# Design review: an antibody Fv against a bacterial thioesterase family protein

The target is a putative thioesterase family protein from bacteria. Its binding site spans a helix, neighboring strands and a loop near the C-terminus.

Target sequence: MNQNTAMETRMMQIVFPNQVNHVGTLFGGHALEWMDMAASIAATRFTRSTVVTVASDKIEFKVPVKVGELIDLVAVVERHGKTSLTVDVKMFSEILITGERKLCTEGKFTMVAVDSDMNPIPIIGLQRP

Starting heavy and light variable domains: VH: EVQLVQSGAEVKKPGSSVKVSCKASGGIFKRNAISWVRQAPGQGLEWMGGIYPITDIANYAQKFQGRVTITADESTSTAYMELSSLRSEDTAVYYCARGLFVSLSPLSWGQGTLVTVSS VL: NFMLTQPHSVSESPGKTVTISCTRSSGSIGSKPVYWYQQRPGSAPTTVIYRNDKRPSGVPDRFSGSIDSSSNSASLTISGLKTEDEADYYCQSPGYTSFHLVFGGGTKLTVL

Computed backbone of the complex, before any changes:
């Protein structure tokens, strides 16, 4: 948040019952899918191109997230090369009644800019804050 | 048109390693993603992992994490898959496959490499 | 990741039409592109459908793919069945992220 606010992408979600396991904890697969979506949005806004996620690293799900909690995803483009970029995605949870907020997981996503035929393209017209 | 040619069949002992090669011809190797898929006798297709040569980033199925290493050598247009700590249940045909550019989903397939793990 | 479920086997007569289903267990089938592979006995797989409904060069137009959001499934349809279509067929899509893949269990097609 202390960088340029124009570079930050936020997504908010409520955890619904069909997204949790039998003990009411969010499935890691759904969390990864949402984090990838946030990364894709941030990368698309940065490049104004179609992007594809090719990897993630260092994703740990240390803090369980329960049904009814608010998920706040914060995605920031950290760096880029000629055709690729790295997006840092943090996932926070918030208990709506109390306002208690925790960092649940964080990951770095590697994205490649592509054309409609999935050919890698240079990142041109770079959007700087 | 991309053509994928794999190294020949291998017989290995339990506990050893195998490294299968996959040479691509046609197209631009750096722009293609390469998947590795195996098939045990009488069984279905099982994705092991893949690599994006443009970024040199490999990804692995959880089942194989820690035992498989996938690499690419752009100078020879060759991808490699190395599976360590071999067990009898690793006996299978191993396929490499090329996706449409930045896509791991197979479009063209290699001929397959039979790896037999026996004492 | 989620599962892609196919029938274990299907059979049909030459000249008829067969449809092989591929049902996704979690999340929307339409969120990721679906691929179909044909594998004849003793041979490597070949791609017959890519990105839901597209045919690679050389694949006859009697092979078609479709997506049905209401049943959360993909389908491979083969019309004008020929004896050479007898094979195992696999569906496949990316998983929750595009850098992991999920294969269906496969369907044995018998042409009688």
């Amino acid at each position: 948040m202390n960088q340029n606010t124009a570079m930050e992408t936020r997504m908010m979600q409520i955890v619904f019952p069909n997204q949790v396991n039998h003990v009411g904890t969010l499935f890691g697969g759904h969390a990864l899918e949402w984090m990838d979506m946030a990364a894709s949005i941030a990368a698309t806004r940065f490049t104004r191109s179609t992007v594809v996620t090719v990897a993630s690293d260092k994703i740990e799900f240390k803090v369980p997230v329960k049904v009814g909690e608010l998920i706040d995803l914060v995605a920031v483009v950290e760096r880029h090369g000629k055709t690729s970029l790295t997006v840092d995605v943090k996932m926070f949870s918030e208990i709506l009644i109390t306002g208690e907020r925790k960092l649940c997981t964080e990951g770095k996503f590697t994205m490649v800019a592509v054309d409609s035929d999935m050919n890698p393209i240079p990142i041109i017209g770079l959007q700087r804050p | 048109e991309v053509q994928l040619v794999q190294s020949g069949a291998e017989v290995k002992k339990p506990g050893s390693s195998v490294k299968v090669s996959c040479k691509a011809s046609g197209g631009i190797f750096k722009r293609n993603a390469i998947s590795w898929v195996r098939q045990a006798p009488g069984q279905g297709l099982e994705w092991m992992g893949g690599i994006y040569p443009i970024t040199d980033i490999a990804n692995y199925a959880q089942k194989f994490q820690g035992r498989v290493t996938i690499t690419a050598d752009e100078s020879t247009s060759t991808a490699y898959m190395e599976l360590s700590s071999l067990r009898s249940e690793d006996t299978a045909v191993y396929y490499c496959a090329r996706g449409l550019f930045v896509s791991l989903s197979p479009l063209s397939w290699g001929q397959g490499t039979l790896v037999t793990v026996s004492s | 990741n989620f599962m892609l479920t196919q029938p274990h086997s299907v059979s049909e007569s030459p000249g008829k039409t067969v449809t092989i289903s591929c049902t996704r267990s979690s999340g929307s089938i339409g969120s990721k592109p679906v691929y179909w592979y044909q594998q004849r006995p003793g041979s490597a797989p070949t791609t017959v459908i890519y990105r839901n409904d597209k045919r690679p060069s050389g694949v006859p137009d009697r092979f078609s793919g479709s997506i049905d959001s209401s049943s959360n499934s993909a389908s491979l349809t083969i019309s004008g069945l020929k004896t050479e279509d007898e094979a195992d067929y696999y569906c496949q899509s990316p998983g929750y992220t595009s850098f992991h893949l999920v294969f269906g269990g496969g369907t044995k097609l018998t042409v009688l």

Numbering is sequential along each chain, not an antibody scheme, and residues labeled heavy or light belong to the binder. All structures and outcomes come from computation, not experiment.

At the start, heavy Tyr52, heavy Asn59, light Ser98 and light Phe99 line the target strand around Val54. Heavy Phe101 meets target Met118 in the loop, and light Tyr96 meets target Gly29 in the helix. Each trial is compared with the parent, the best design so far.

## The C-terminal loop and the helix

Heavy Asn59Trp/Leu100Tyr/Phe101Met is predicted to be strongly deleterious. In the parent, heavy Asn59 hydrogen-bonds to the target Val54 backbone, which a bulky indole may be unable to do. The variant cannot be placed reliably, so the cause stays open.

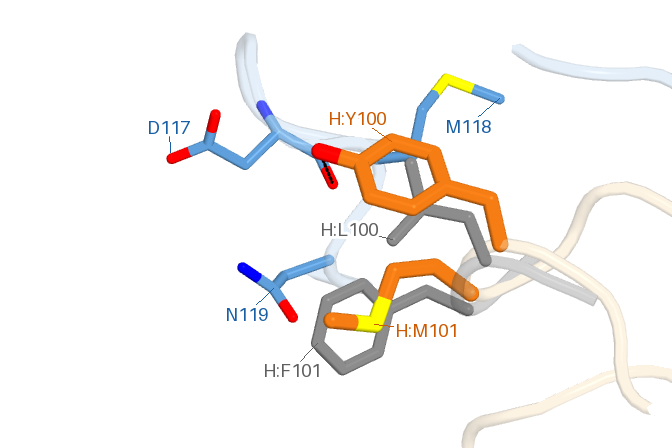
Heavy Phe101Met/Leu100Tyr is shown near target Asp117, Met118 and Asn119, with old side chains gray, new ones orange and target residues blue. Each close-up shows one of several predicted models, with close polar atoms joined by dashes; the discussion ignores those that don't recur across predictions.

Heavy Phe101Thr with light Ser26Leu/Tyr96His outperforms the start in silico and becomes the parent. Heavy Thr101 exchanges contact with target Met118 for a hydrogen bond to Asn119 and packing against Pro120, while light Leu26 reaches target Phe27. Where tyrosine only rested against target Gly29, light His96 hydrogen-bonds to that backbone and to Glu33. Compact polar groups plausibly suit both spots, though no replacement is isolated.

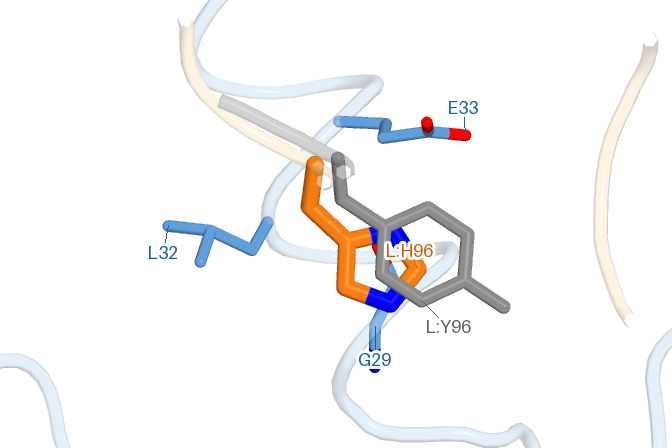
Light Tyr96His is shown with target Gly29, Leu32 and Glu33.

Light Leu26Ile/Gly27Ala/Gly95Glu is computed to be unfavorable. Light Ile26 loses leucine's contact with target Phe27, and target Glu33 loses its salt bridge to light Arg24 and its packing with light His96. Repulsion between light Glu95 and target Glu33 may contribute.

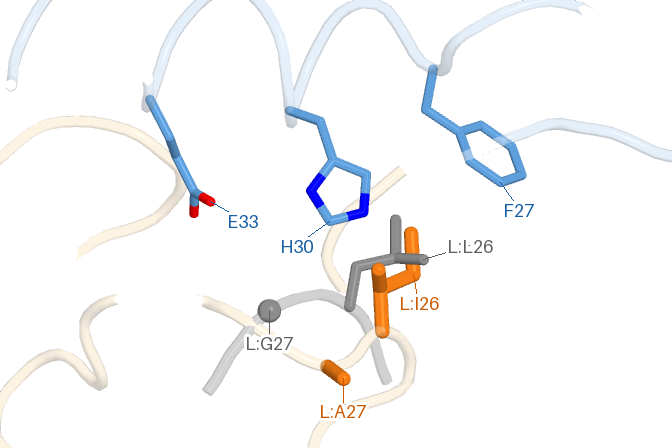
Light Leu26Ile/Gly27Ala is shown with target Phe27, His30 and Glu33.

Heavy Thr55Ile/Leu100Arg/Thr101Tyr is predicted to be about neutral, and the parent stays. Heavy Ile55 gains target Val54, and heavy Tyr101 lies across target Met118 to Pro120 without threonine's hydrogen bond. Heavy Arg100 only grazes the loop, and light His96 loses its bond to target Gly29, so gains and losses may cancel.

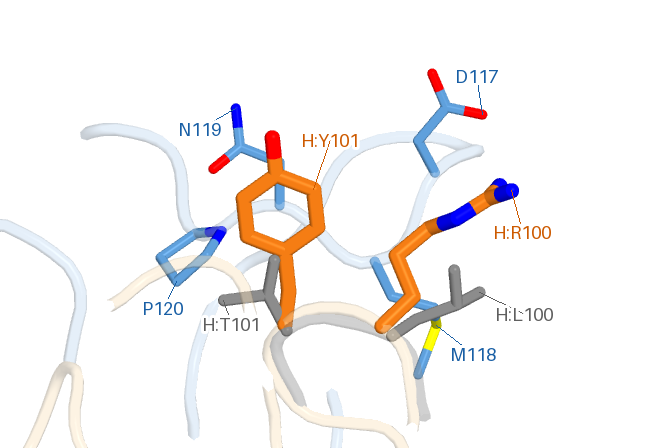
Heavy Thr101Tyr/Leu100Arg is shown along target Asp117 to Pro120.

## The central strand and its flanks

Heavy Tyr52Asp with light Gly95Lys/His96Tyr underperforms by a wide margin in silico. No dependable pose emerges. The replacements remove the heavy-chain ring covering target Val54 and the light-chain imidazole bonded to the helix, and add charges that may be costly to bury.

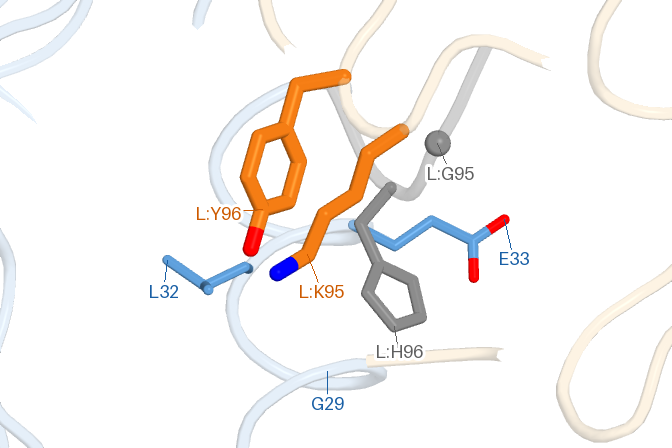
Light His96Tyr/Gly95Lys is shown with target Gly29, Leu32 and Glu33.

Heavy Leu100Arg with light Gly95Arg/Phe99Glu is computed to be highly unfavorable. Its geometry is also uncertain. Charged groups replace heavy Leu100 against target Met118 and light Phe99 along target Thr53 to Ser56, probably a poor match for the nonpolar surface there.

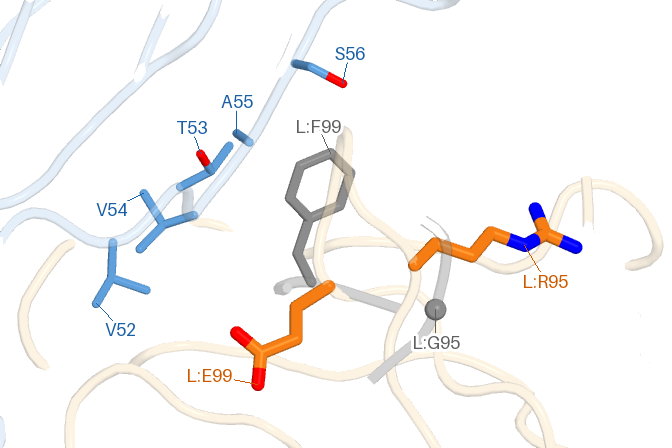
Light Phe99Glu/Gly95Arg is shown along target Val52 to Ser56.

For heavy Tyr52Ile/Val102Trp/Ser103Lys, the prediction is strongly deleterious. Heavy Trp102 extends valine's reach to target Val112, Val114 and Pro120 and bonds to the Met118 backbone. However, heavy Ile52 loses target Val54, heavy Lys103 finds no steady partner, and other loop packing and the salt bridge to target Glu33 disappear. One well-connected side chain does not ensure a better interface.

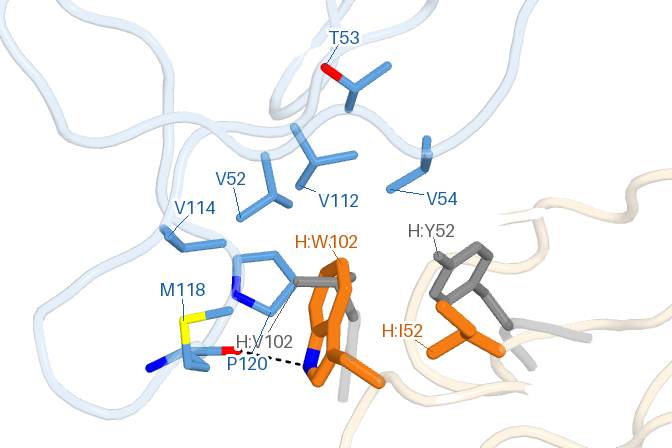
Heavy Val102Trp/Tyr52Ile is shown with target Val52, Val54, Val112, Val114, Met118 and Pro120.

Heavy Ile54Tyr with light Lys32Arg/Thr97Ile underperforms in silico. Heavy Tyr54 keeps target Pro120 and adds Thr83, light Arg32 remains at the fringe of target Glu33 and Asp36, and light Ile97 retains target Leu32. These contacts do not explain the decline.

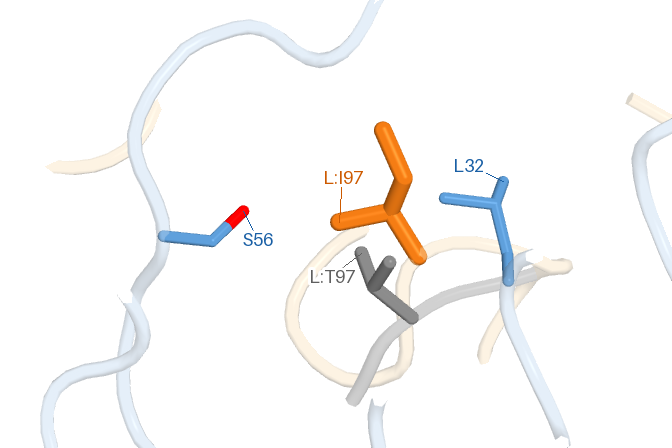
Light Thr97Ile is shown near target Leu32 and Ser56, with the old binder superposed on the new pose.

Heavy Ile57Phe alone is predicted to be strongly deleterious. The isoleucine sits against target Ala55, whereas the variant has no trustworthy pose. The space beside the strand may be too tight for a rigid ring.

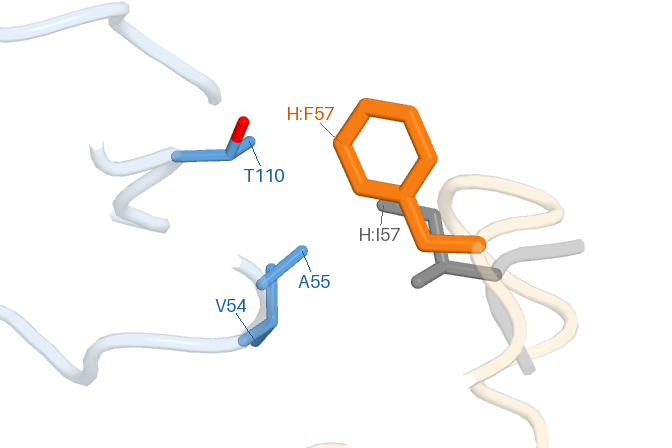
Heavy Ile57Phe is shown with target Val54, Ala55 and Thr110.

Heavy Arg31Glu/Thr101Val with light Phe99His is computed to be unfavorable. Heavy Val101 keeps target Pro120 but lacks the hydroxyl that bonded to Asn119, and heavy Glu31 makes no stable contact. Light His99 gives up target Thr53 and hydrogen-bonds to Ser56. The responsible change cannot be singled out.

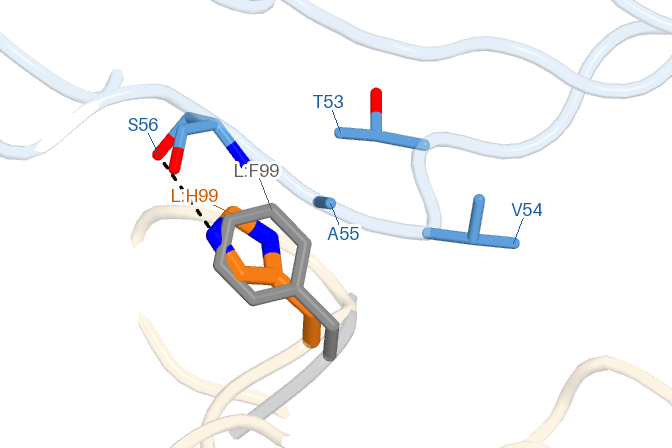
Light Phe99His is shown along target Thr53 to Ser56.

In silico, heavy Asn59Tyr with light His96Trp/Phe99Asn underperforms. Heavy Tyr59 leans on target Ala55 instead of bonding to Val54, and light Trp96 covers more helix without histidine's hydrogen bonds. Light Asn99 bonds to target Ser56 but covers less strand. Bulk seems a poor substitute for the lost backbone bonds.

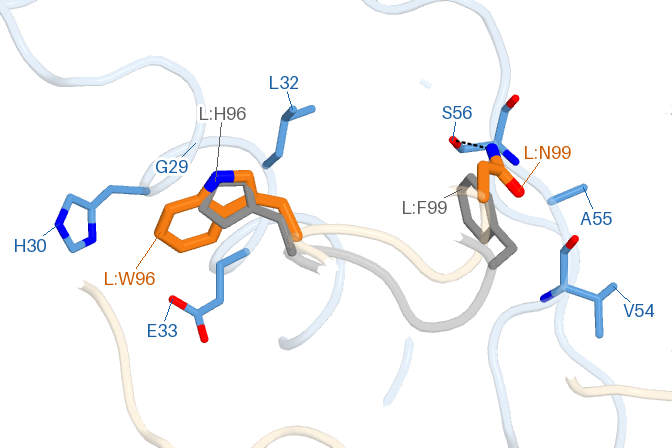
Light His96Trp/Phe99Asn is shown with target Gly29, His30, Leu32, Glu33 and Val54 to Ser56.

## Around target Thr83, Val112 and Pro120

Heavy Thr55Tyr is predicted to be beneficial and is carried forward. Threonine only brushes target Val112, whereas the tyrosine ring lies against Val112 and Pro120 and the residue hydrogen-bonds to Thr83. This single replacement earns the credit, probably by combining reach with a polar tip, even though light Leu26 loses target Phe27.

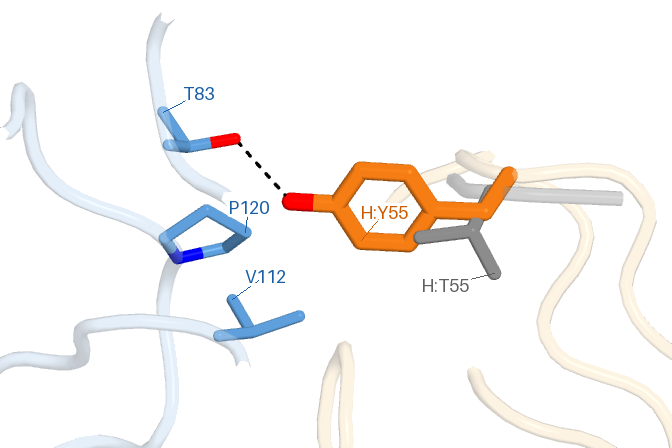
Heavy Thr55Tyr is shown with target Thr83, Val112 and Pro120.

Heavy Thr101Arg with light Thr97Arg/Phe99Tyr is computed to be unfavorable. Heavy Arg101 still bonds to target Asn119, and light Tyr99 adds a bond to target Ser56. Light Arg97, however, gives up close contact with target Leu32 and Asp36, while heavy Ile54, Tyr55 and Leu100 lose packing against the C-terminal loop. The long arginines may unsettle both regions.

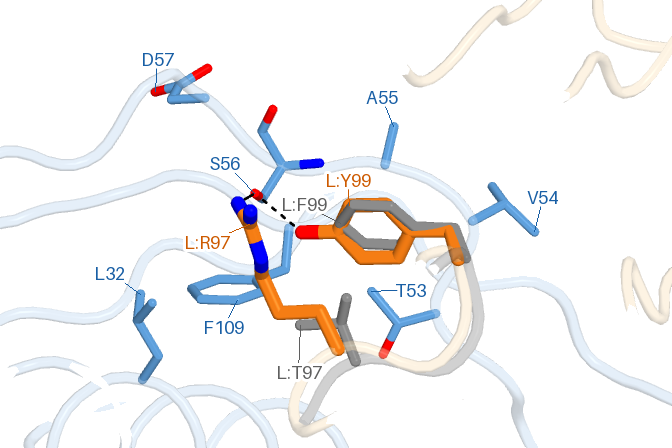
Light Phe99Tyr/Thr97Arg is shown with target Leu32, Thr53 to Asp57 and Phe109.

Heavy Arg31Lys/Thr101Gly with light Phe99Ser outperforms the parent in silico and replaces it. Heavy position 31 stays off the target, heavy Gly101 loses the bond to target Asn119, and light Ser99 keeps only target Val54. Heavy Leu100 gains target Asp117, and heavy Val102 leaves target Val54 and takes over Pro120 from heavy Ile54 and Tyr55. Smaller residues may let the binder's loops settle differently, but the contacts alone do not explain the gain.

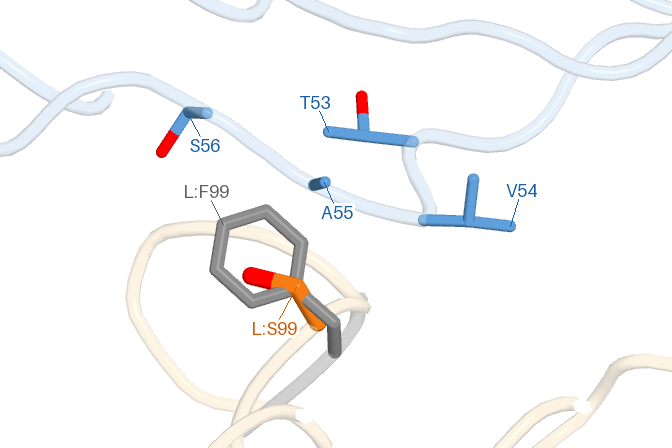
Light Phe99Ser is shown along target Thr53 to Ser56.

Heavy Val102Phe is predicted to be deleterious. Phenylalanine preserves the backbone hydrogen bond with target Met118 and the contact with Pro120, and adds Val112. No lost contact accounts for the result, though crowding is possible.

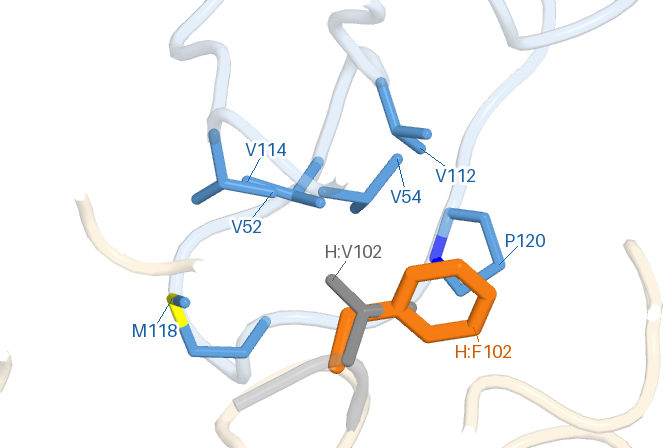
Heavy Val102Phe is shown with target Val112, Met118 and Pro120.

Heavy Val102Phe/Ser105Val with light Thr97Ile underperforms greatly in silico. Heavy Phe102 adds target Val54 and Val112, while heavy Val105 stays clear. Light Ile97 shifts from target Leu32 and Asp36 to Thr53 and Ala55. Light Arg51 and Ser98 lose their bonds to the target backbone at Ser116 and Thr53, respectively, suggesting a disturbed fit.

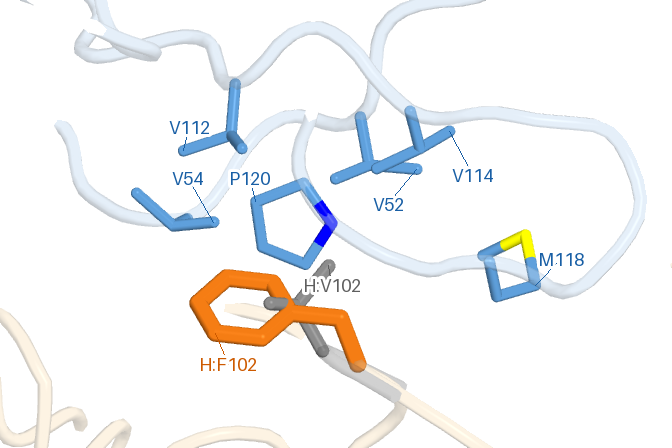
Heavy Val102Phe is shown with target Val54, Val112, Met118 and Pro120.

## The strand toward target Lys58

Heavy Ile57Thr with light Gly95Ala/Ser98Asn is computed to be unfavorable. Neither heavy Thr57 nor light Ala95 holds a target contact. Light Asn98 trades the bond to target Thr53 for bonds to Ser56 and Lys58. Despite new contacts elsewhere, light His96 loses target Gly29 and light Thr97 loses target Asp36, which may reflect displacement of their loop.

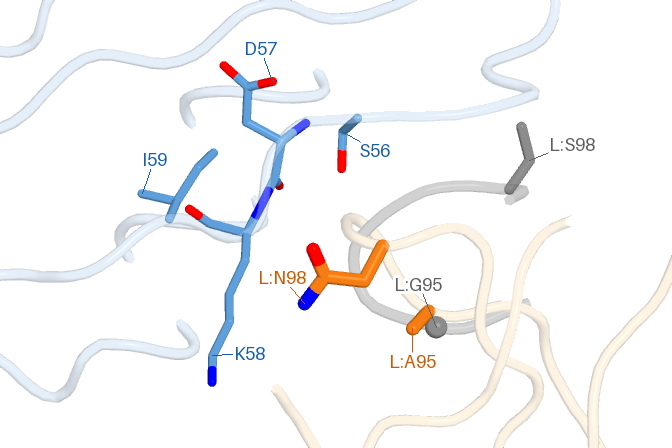
Light Ser98Asn/Gly95Ala is shown near target Ser56 to Ile59, with the old binder superposed on the new pose.

## The whole interface

The best design carries heavy Arg31Lys/Thr55Tyr/Phe101Gly and light Ser26Leu/Tyr96His/Phe99Ser. It far outperforms the start in silico, and its interface is confidently predicted.

Final sequences: VH: EVQLVQSGAEVKKPGSSVKVSCKASGGIFKKNAISWVRQAPGQGLEWMGGIYPIYDIANYAQKFQGRVTITADESTSTAYMELSSLRSEDTAVYYCARGLGVSLSPLSWGQGTLVTVSS VL: NFMLTQPHSVSESPGKTVTISCTRSLGSIGSKPVYWYQQRPGSAPTTVIYRNDKRPSGVPDRFSGSIDSSSNSASLTISGLKTEDEADYYCQSPGHTSSHLVFGGGTKLTVL

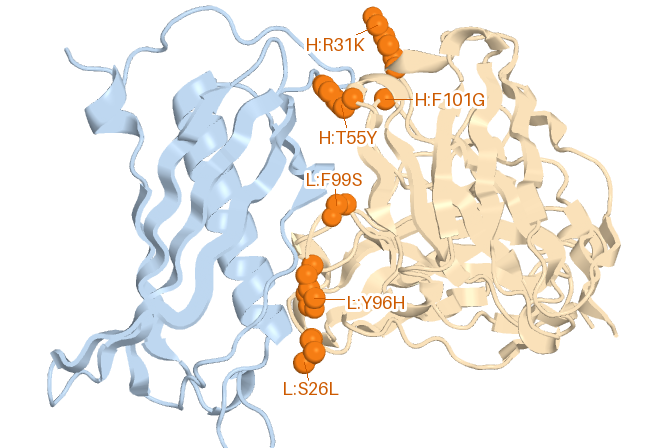
The final complex shows the target in pale blue, the binder in pale orange and side chains that differ from the start as orange spheres.

On the target strand, the predictions favor an aromatic heavy Tyr52 against Val54, with short polar heavy Asn59 and light Ser98 bonding to the target backbone. Heavy Tyr55, linking target Thr83 and Val112, is the only gain isolated by a single replacement.

At the C-terminal loop, they favor aliphatic heavy Leu100 and Val102 around a small residue at heavy 101, with the valine backbone bonded to target Met118. On the helix, they favor compact polar light His96 and Thr97, supported by salt bridges from light Arg24 and Lys32 to target Glu33 and Asp36. Light 99 needs no ring.

The predictions argue against large aromatics at heavy 57 and 102. Less certainly, because these changes came in combinations, they also disfavor charge at light 95, larger residues at light 97, and trading backbone hydrogen bonds for bulk at heavy 59 or light 96.